# Redesigning a minibinder against a nitrogenase-associated protein

The target was a nitrogenase-associated protein from Pseudomonadota, or possibly one domain of it. Its binding site combined a helix rich in lysine and arginine with neighboring loops and helices that offered both charged and nonpolar side chains.

Target sequence: MSTVVFYEKPGCKTNARQRRALEAAGHTVLVRDLLTEPWTAERLRDFFGQSPVPSWFNPAAPAIKTGAIVPADLDGDAALRRMLADPLLIRRPLAEVEGQRLAGFEALRDRLGLPADLDAVPTGCSHPHSPCTIPESPTSGSTGAPS

The starting binder, a 70-residue protein with three helices, had this sequence: NFSVFDDFTEYLEYALEYGTLSFEELKREIYEYMRRVVNDKSLSDYERFDQYSFLQEILQDVERKEAAAQ

Every structure and binding effect described here was predicted by computation, not measured. Each mutant was made from, and compared with, the best design so far, called the parent. All substitutions were in the binder.

## 1. Phenylalanine 54 to glutamine

Phe54, in the binder's third helix, rested against target Lys13, Thr14 and Arg17. Glutamine in its place was expected to hurt binding severely, and the parent was kept. The mutant could not be placed reliably on the target. The ring probably covered the nonpolar portions of these residues in a way that a flexible amide could not.

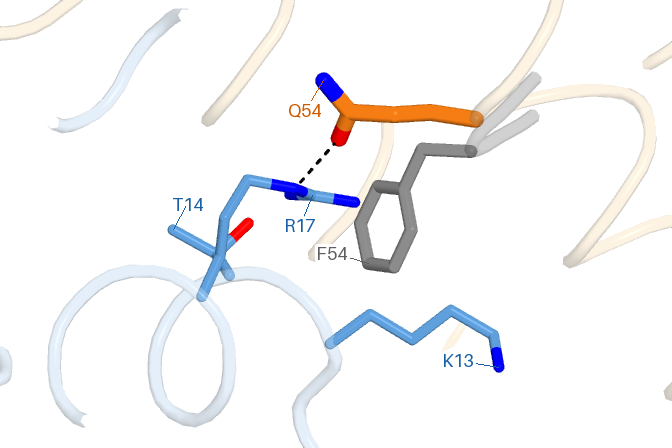
Phenylalanine 54 (gray) to glutamine (orange), with target Lys13, Thr14 and Arg17 in blue. In every panel, a dashed line is a polar contact in that particular model; the text goes by what most predictions agree on, which may be fewer bonds.

## 2. Aspartate 50 to lysine

One turn away, Asp50 formed a salt bridge with target Arg17 and lay near the like-charged target Asp119. Reversing the charge was expected to hurt. Lys50 found no steady partner and the binder shifted, suggesting that attraction to the arginine had outweighed repulsion from the aspartate.

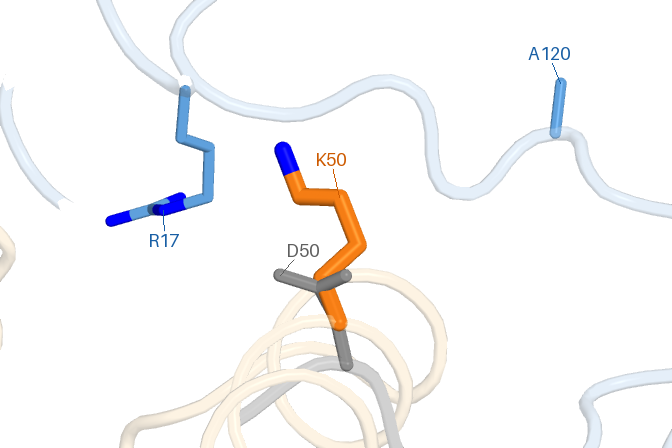
Aspartate 50 to lysine, with target Arg17 and Ala120.

## 3. Arginine 35 to leucine

Arg35, in the second helix, had no lasting contact with the target. Leucine left predicted binding about the same and was not kept. Although the pose shifted, Leu35 also lacked a partner, which likely explained the tolerance.

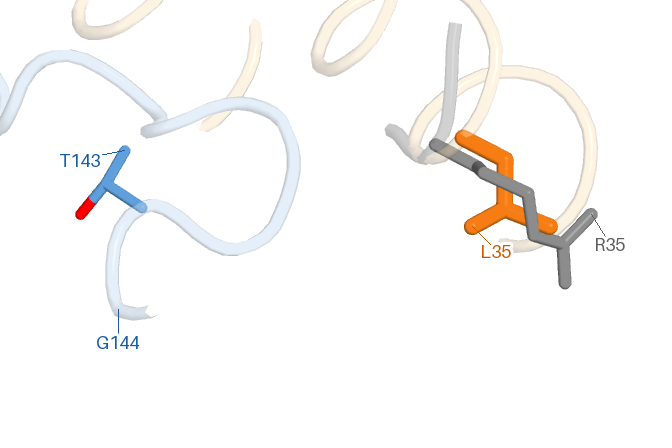
Arginine 35 to leucine, with target Thr143 and Gly144.

## 4. Glutamate 10 to methionine and leucine 21 to methionine

Glu10, in the first helix, touched target Thr14, hydrogen-bonded to target Asn58 and paired with target Arg92. Leu21, in a loop, made no steady contact. Together the substitutions were expected to help, and this mutant became the parent.

In a shifted pose, Met10 lay against target Thr14 and Arg92 and made a backbone hydrogen bond to the threonine. Its flexible, nonpolar chain may have fitted there without the cost of burying a charge. Met21 gained no contact, but neither substitution was tested alone.

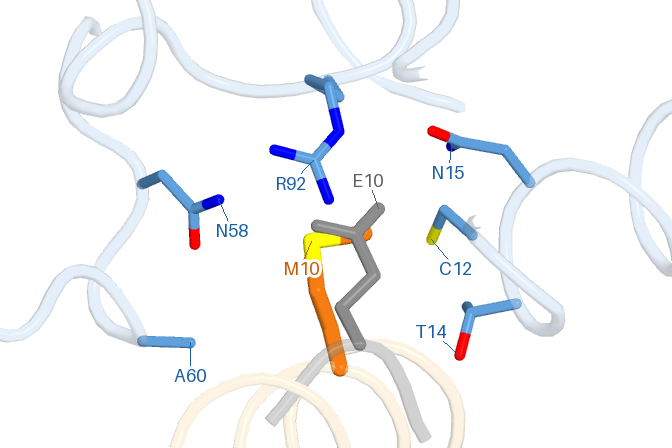
Glutamate 10 to methionine, with target residues including Thr14, Asn58 and Arg92.

## 5. Phenylalanine 23 to tyrosine

Phe23, in the second helix, did not engage the target. Tyrosine was expected to make little difference, and the parent stayed. The added hydroxyl likewise found no target partner.

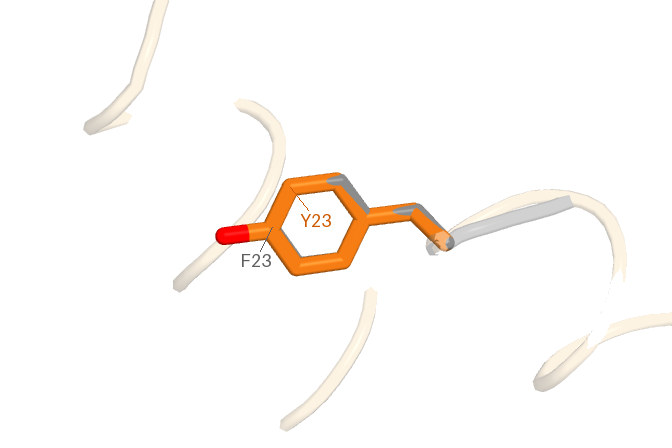
Phenylalanine 23 to tyrosine, with the parent overlaid on the new pose and no target residue near enough to draw.

## 6. Glutamate 47 to glutamine

Glu47, in the third helix, sat near the negative charge of target Asp117. The substitution was predicted to be neutral and was not retained. Gln47 rested against that aspartate, so the repulsion it removed had probably been weak.

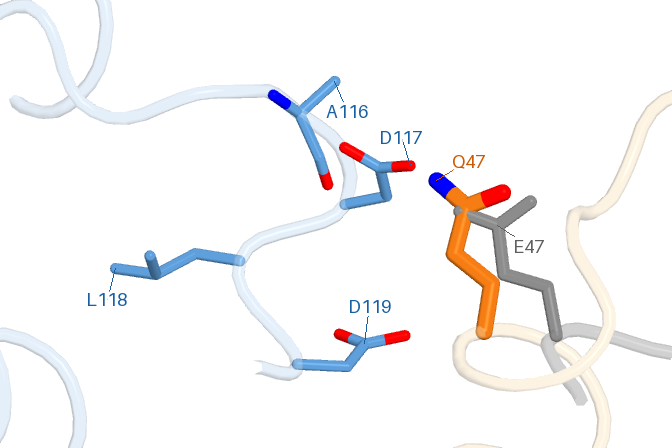
Glutamate 47 to glutamine, with target Ala116 through Asp119.

## 7. Threonine 9 to valine

Thr9, in the first helix, hydrogen-bonded to target Thr14. Valine was expected to hurt greatly. It only grazed that threonine, and a new contact between binder Ile58 and target Lys13 did not compensate. Because valine resembles threonine in shape but lacks its hydroxyl, the lost hydrogen bond was the likely cause.

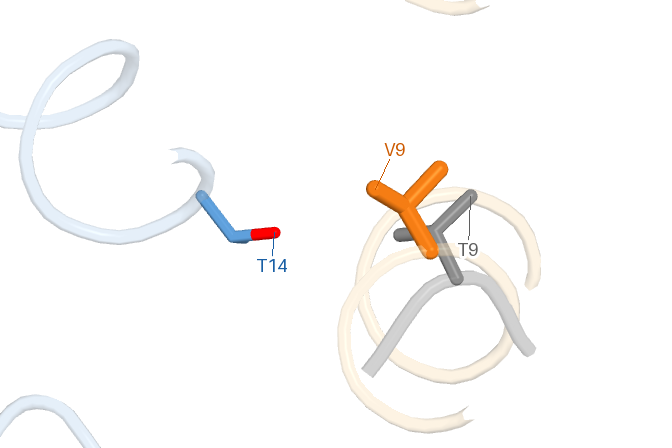
Threonine 9 to valine, with target Thr14.

## 8. Phenylalanine 5 to glutamate

Phe5, in the first helix, leaned on target Arg17. The change to glutamate was expected to hurt. The binder moved, and Glu5 scarcely reached the arginine. An opposite charge did not guarantee a salt bridge, and the ring's broad surface apparently served better.

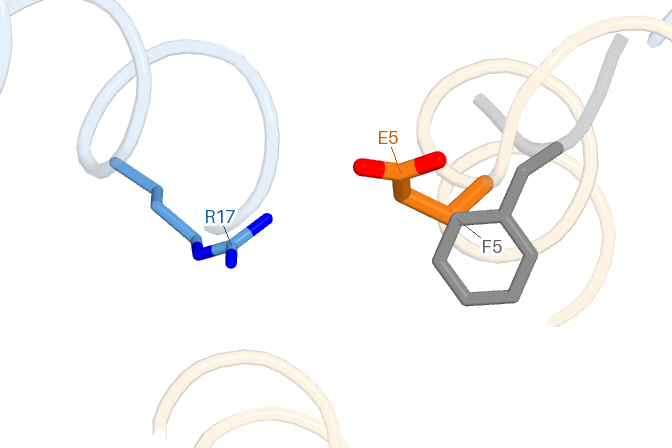
Phenylalanine 5 to glutamate, with target Arg17.

## 9. Serine 3 to valine

In the parent, Ser3 of the opening loop touched target Glu106 and made a backbone hydrogen bond to it. Valine was expected to help and was carried forward. Val3 had no steady contact itself, but the pose shifted and binder Phe2 settled against target Pro59, Ala60 and Lys65. The benefit may therefore have come indirectly, from repositioning the loop.

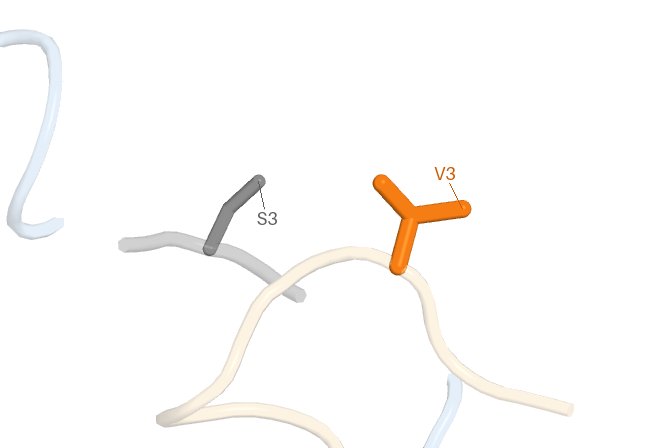
Serine 3 to valine, with the parent overlaid on the new pose and no target residue near enough to draw.

## 10. Methionine 10 to leucine and leucine 59 to phenylalanine

Met10 lay against target Thr14 and Arg92, whereas Leu59, in the third helix, had no steady partner. This pair was expected to hurt badly. Leu10 kept only the threonine contact, Phe59 gained none, and in the shifted pose binder Arg48 left target Ile134. Branched leucine may have lacked methionine's reach, or the larger Phe59 may have disturbed the binder's own packing.

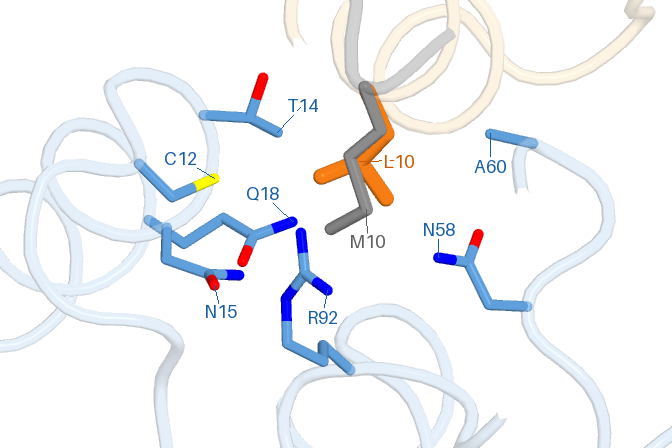
Methionine 10 to leucine, with target residues including Thr14 and Arg92.

## 11. Phenylalanine 2 to valine and arginine 48 to tyrosine

Phe2 covered target Pro59, Ala60 and Lys65, while Arg48, in the third helix, touched target Ile134. Replacing both was expected to hurt severely. The binder shifted, Val2 made no lasting contact, and Tyr48 met target His129. Losing the Phe2 ring was a plausible cause, but its effect could not be separated from that of Tyr48.

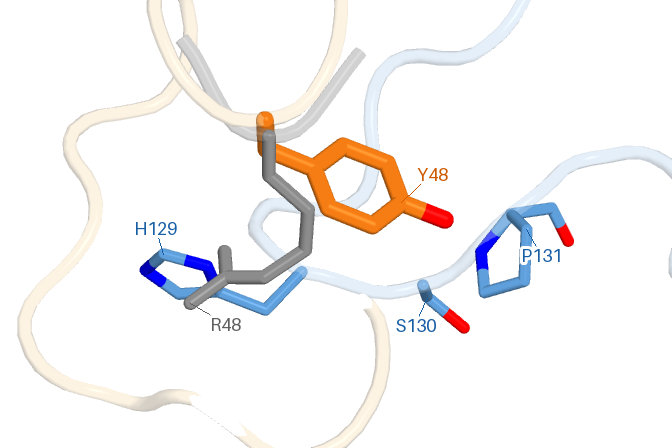
Arginine 48 to tyrosine, with the parent overlaid on the new pose beside target His129, Ser130 and Pro131.

## 12. Tyrosine 14 to aspartate

Tyr14, in the first helix, contacted target Ala60, Ala61, Pro62 and Leu88. It also hydrogen-bonded to target Asn58, Arg92 and the Leu88 backbone. Aspartate was expected to help, and the mutant became the parent.

Asp14 formed salt bridges with target Lys9 and Arg92 while retaining the contacts with target Asn58 and Ala60. As the pose shifted, binder Tyr11 gained contacts with target Pro59, Ala60 and Lys65, while binder Phe2 and Phe5 lost contacts. A small acid engaging two positive groups apparently suited this spot better than a large ring.

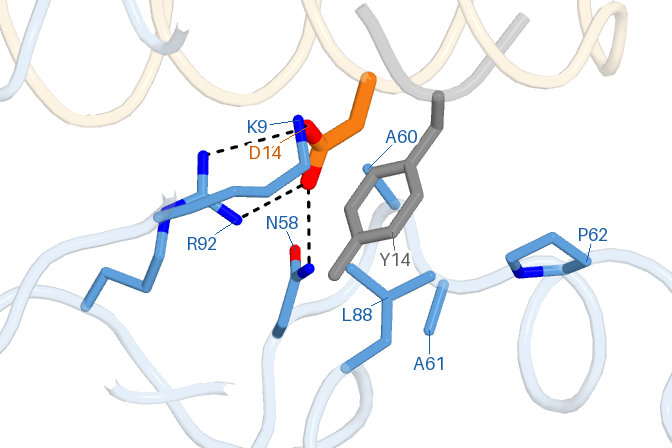
Tyrosine 14 to aspartate, with target residues including Lys9, Asn58, Ala60 and Arg92.

## 13. Glutamate 17 to isoleucine

Glu17, in the first helix, formed a salt bridge with target Lys9. No appreciable change was expected from isoleucine, and the parent was kept. Ile17 merely brushed the lysine, whose charge may already have been satisfied by binder Asp14.

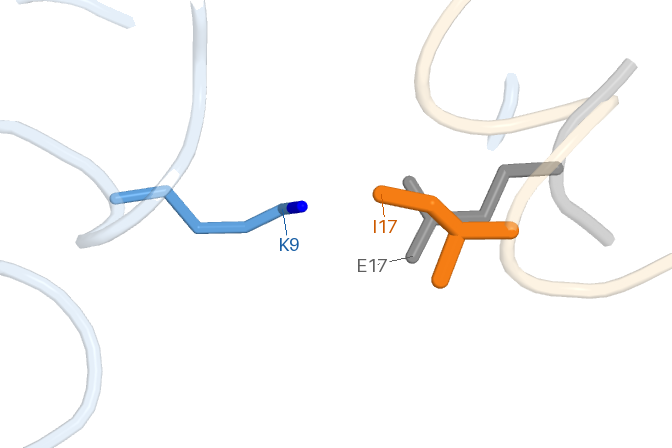
Glutamate 17 to isoleucine, with target Lys9.

## 14. Phenylalanine 2 to leucine

By now Phe2 touched only target Pro59. Leucine was expected neither to help nor to hurt and was not adopted. In a shifted pose, Leu2 met target Arg109 and Ala116, while binder Phe5 and Asp6 regained target Arg17. One set of contacts seemed to substitute for another.

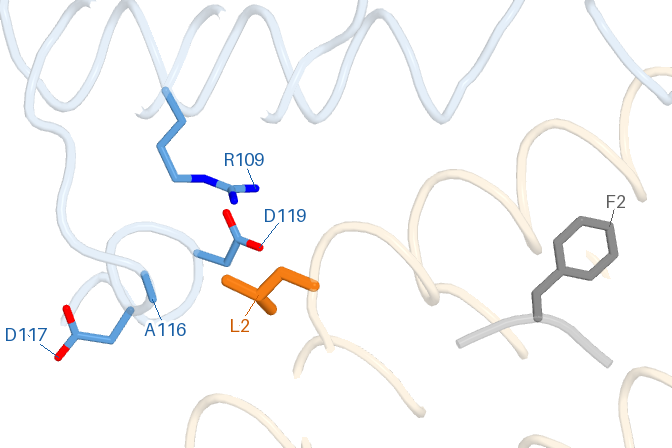
Phenylalanine 2 to leucine, with the parent overlaid on the new pose beside target Arg109, Ala116, Asp117 and Asp119.

## 15. Aspartate 14 to methionine and tyrosine 18 to asparagine

Asp14 bridged target Lys9 and Arg92, and Tyr18, one turn along, rested on target Pro62 and Leu88. The double substitution was expected to hurt. Met14 touched target Ala61 and Pro62, Asn18 hardly reached that proline, and binder Tyr11 and Thr20 lost contacts as the pose moved. The missing salt bridges, the missing ring or both could have been responsible.

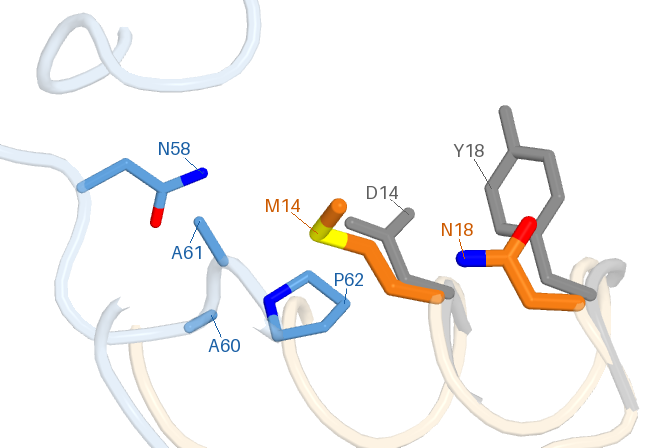
Aspartate 14 to methionine and tyrosine 18 to asparagine, with the parent overlaid on the new pose beside target Asn58, Ala60, Ala61 and Pro62.

## 16. Tyrosine 18 to tryptophan

Tyr18 covered target Pro62 and Leu88. With tryptophan, predicted binding was essentially unchanged, so the parent stayed. The larger ring also reached target Lys9, Ala60 and Ala61, but the binder shifted and its Glu57 lost a salt bridge to target Lys13. The gains and the loss may have canceled.

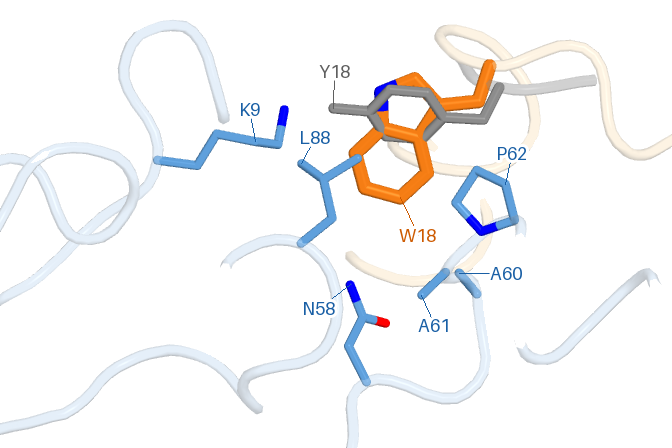
Tyrosine 18 to tryptophan, with target residues including Lys9, Pro62 and Leu88.

## 17. Aspartate 61 to asparagine

Asp61, in the third helix, formed a salt bridge with target Lys13. Asparagine was expected to have little effect and was not kept. It made only glancing contact with the lysine, but binder Arg64 no longer lay near that like charge, and contacts appeared elsewhere, possibly offsetting the loss.

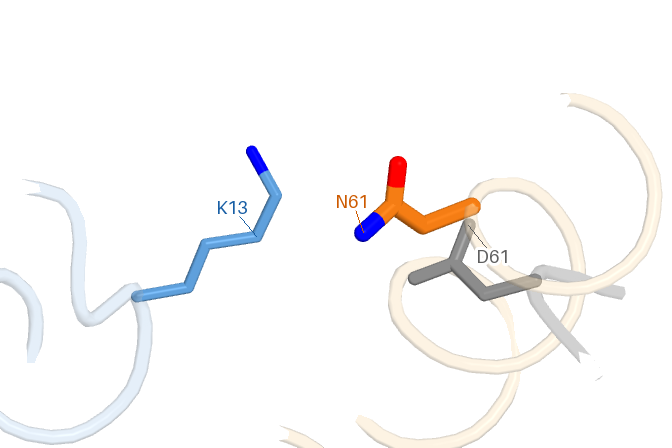
Aspartate 61 to asparagine, with target Lys13.

## 18. Tyrosine 46 to leucine

Tyr46, in the third helix, touched target Val121. The prediction for leucine was about level with the parent, which was retained. Leu46 met target Asp117 in a shifted pose, suggesting that this position did not require a ring.

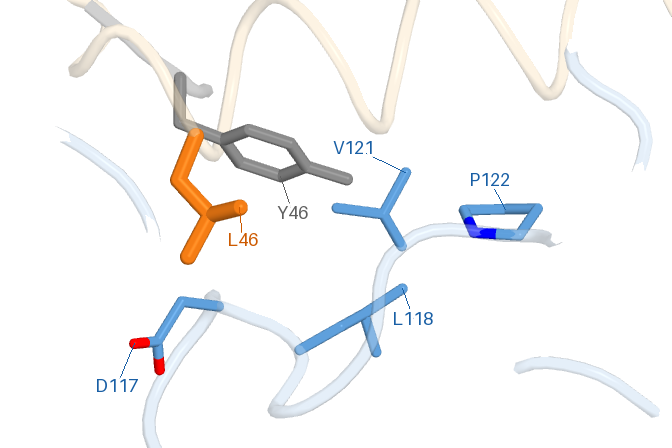
Tyrosine 46 to leucine, with target Asp117, Leu118, Val121 and Pro122.

## 19. Aspartate 61 to glutamine

The parent's Asp61 still paired with target Lys13. Glutamine was expected to leave binding much as it was and was not adopted. Gln61 lay against the lysine, and binder Arg64 again moved clear of it. Both amides thus suggested that this salt bridge was dispensable.

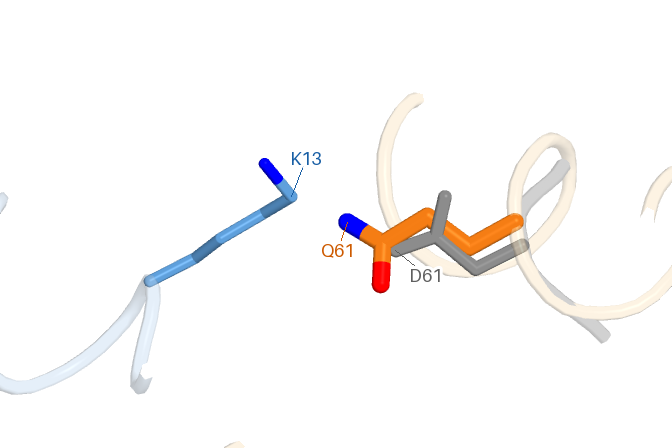
Aspartate 61 to glutamine, with target Lys13.

## The final design and the target's preferences

The best design was mutant 12, which carried serine 3 to valine, glutamate 10 to methionine, tyrosine 14 to aspartate and leucine 21 to methionine. Together these were expected to help greatly relative to the start, and the interface was modeled with confidence.

Final sequence: NFVVFDDFTMYLEDALEYGTMSFEELKREIYEYMRRVVNDKSLSDYERFDQYSFLQEILQDVERKEAAAQ

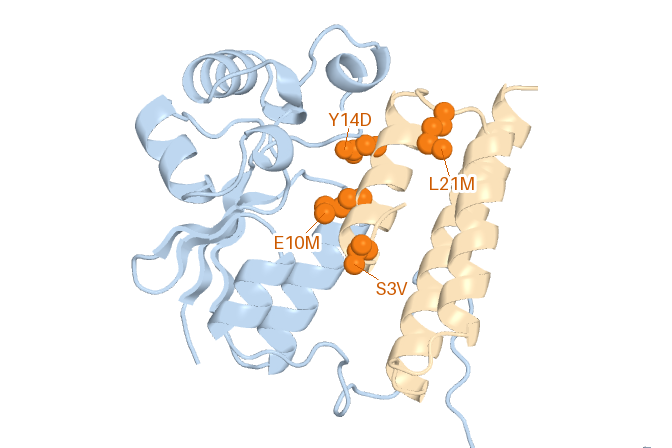
The final complex, with the target pale blue, the binder pale orange and the side chains that differ from the start as orange spheres.

The predictions favored an interface carried by the binder's first and third helices. Against target Lys13, Thr14 and Arg17, they favored a hydroxyl at binder position 9, an aromatic ring at 54 and an acid at 50. Near target Lys9 and Arg92, they favored a short acid at 14 and probably a flexible nonpolar chain at 10, although that position was never changed alone. Either tyrosine or tryptophan at 18 suited target Pro62 and Leu88, and valine was preferred to serine at 3. Binder Tyr11 and Glu13 also made extensive contacts but were not varied.

Binder positions 17, 23, 35, 46, 47 and 61 tolerated the substitutions tried, so not every salt bridge needed preserving. The changes to avoid, according to the predictions, were removing the hydroxyl at 9, reversing the charge at 50, and exchanging the rings at 5 and 54 for polar side chains.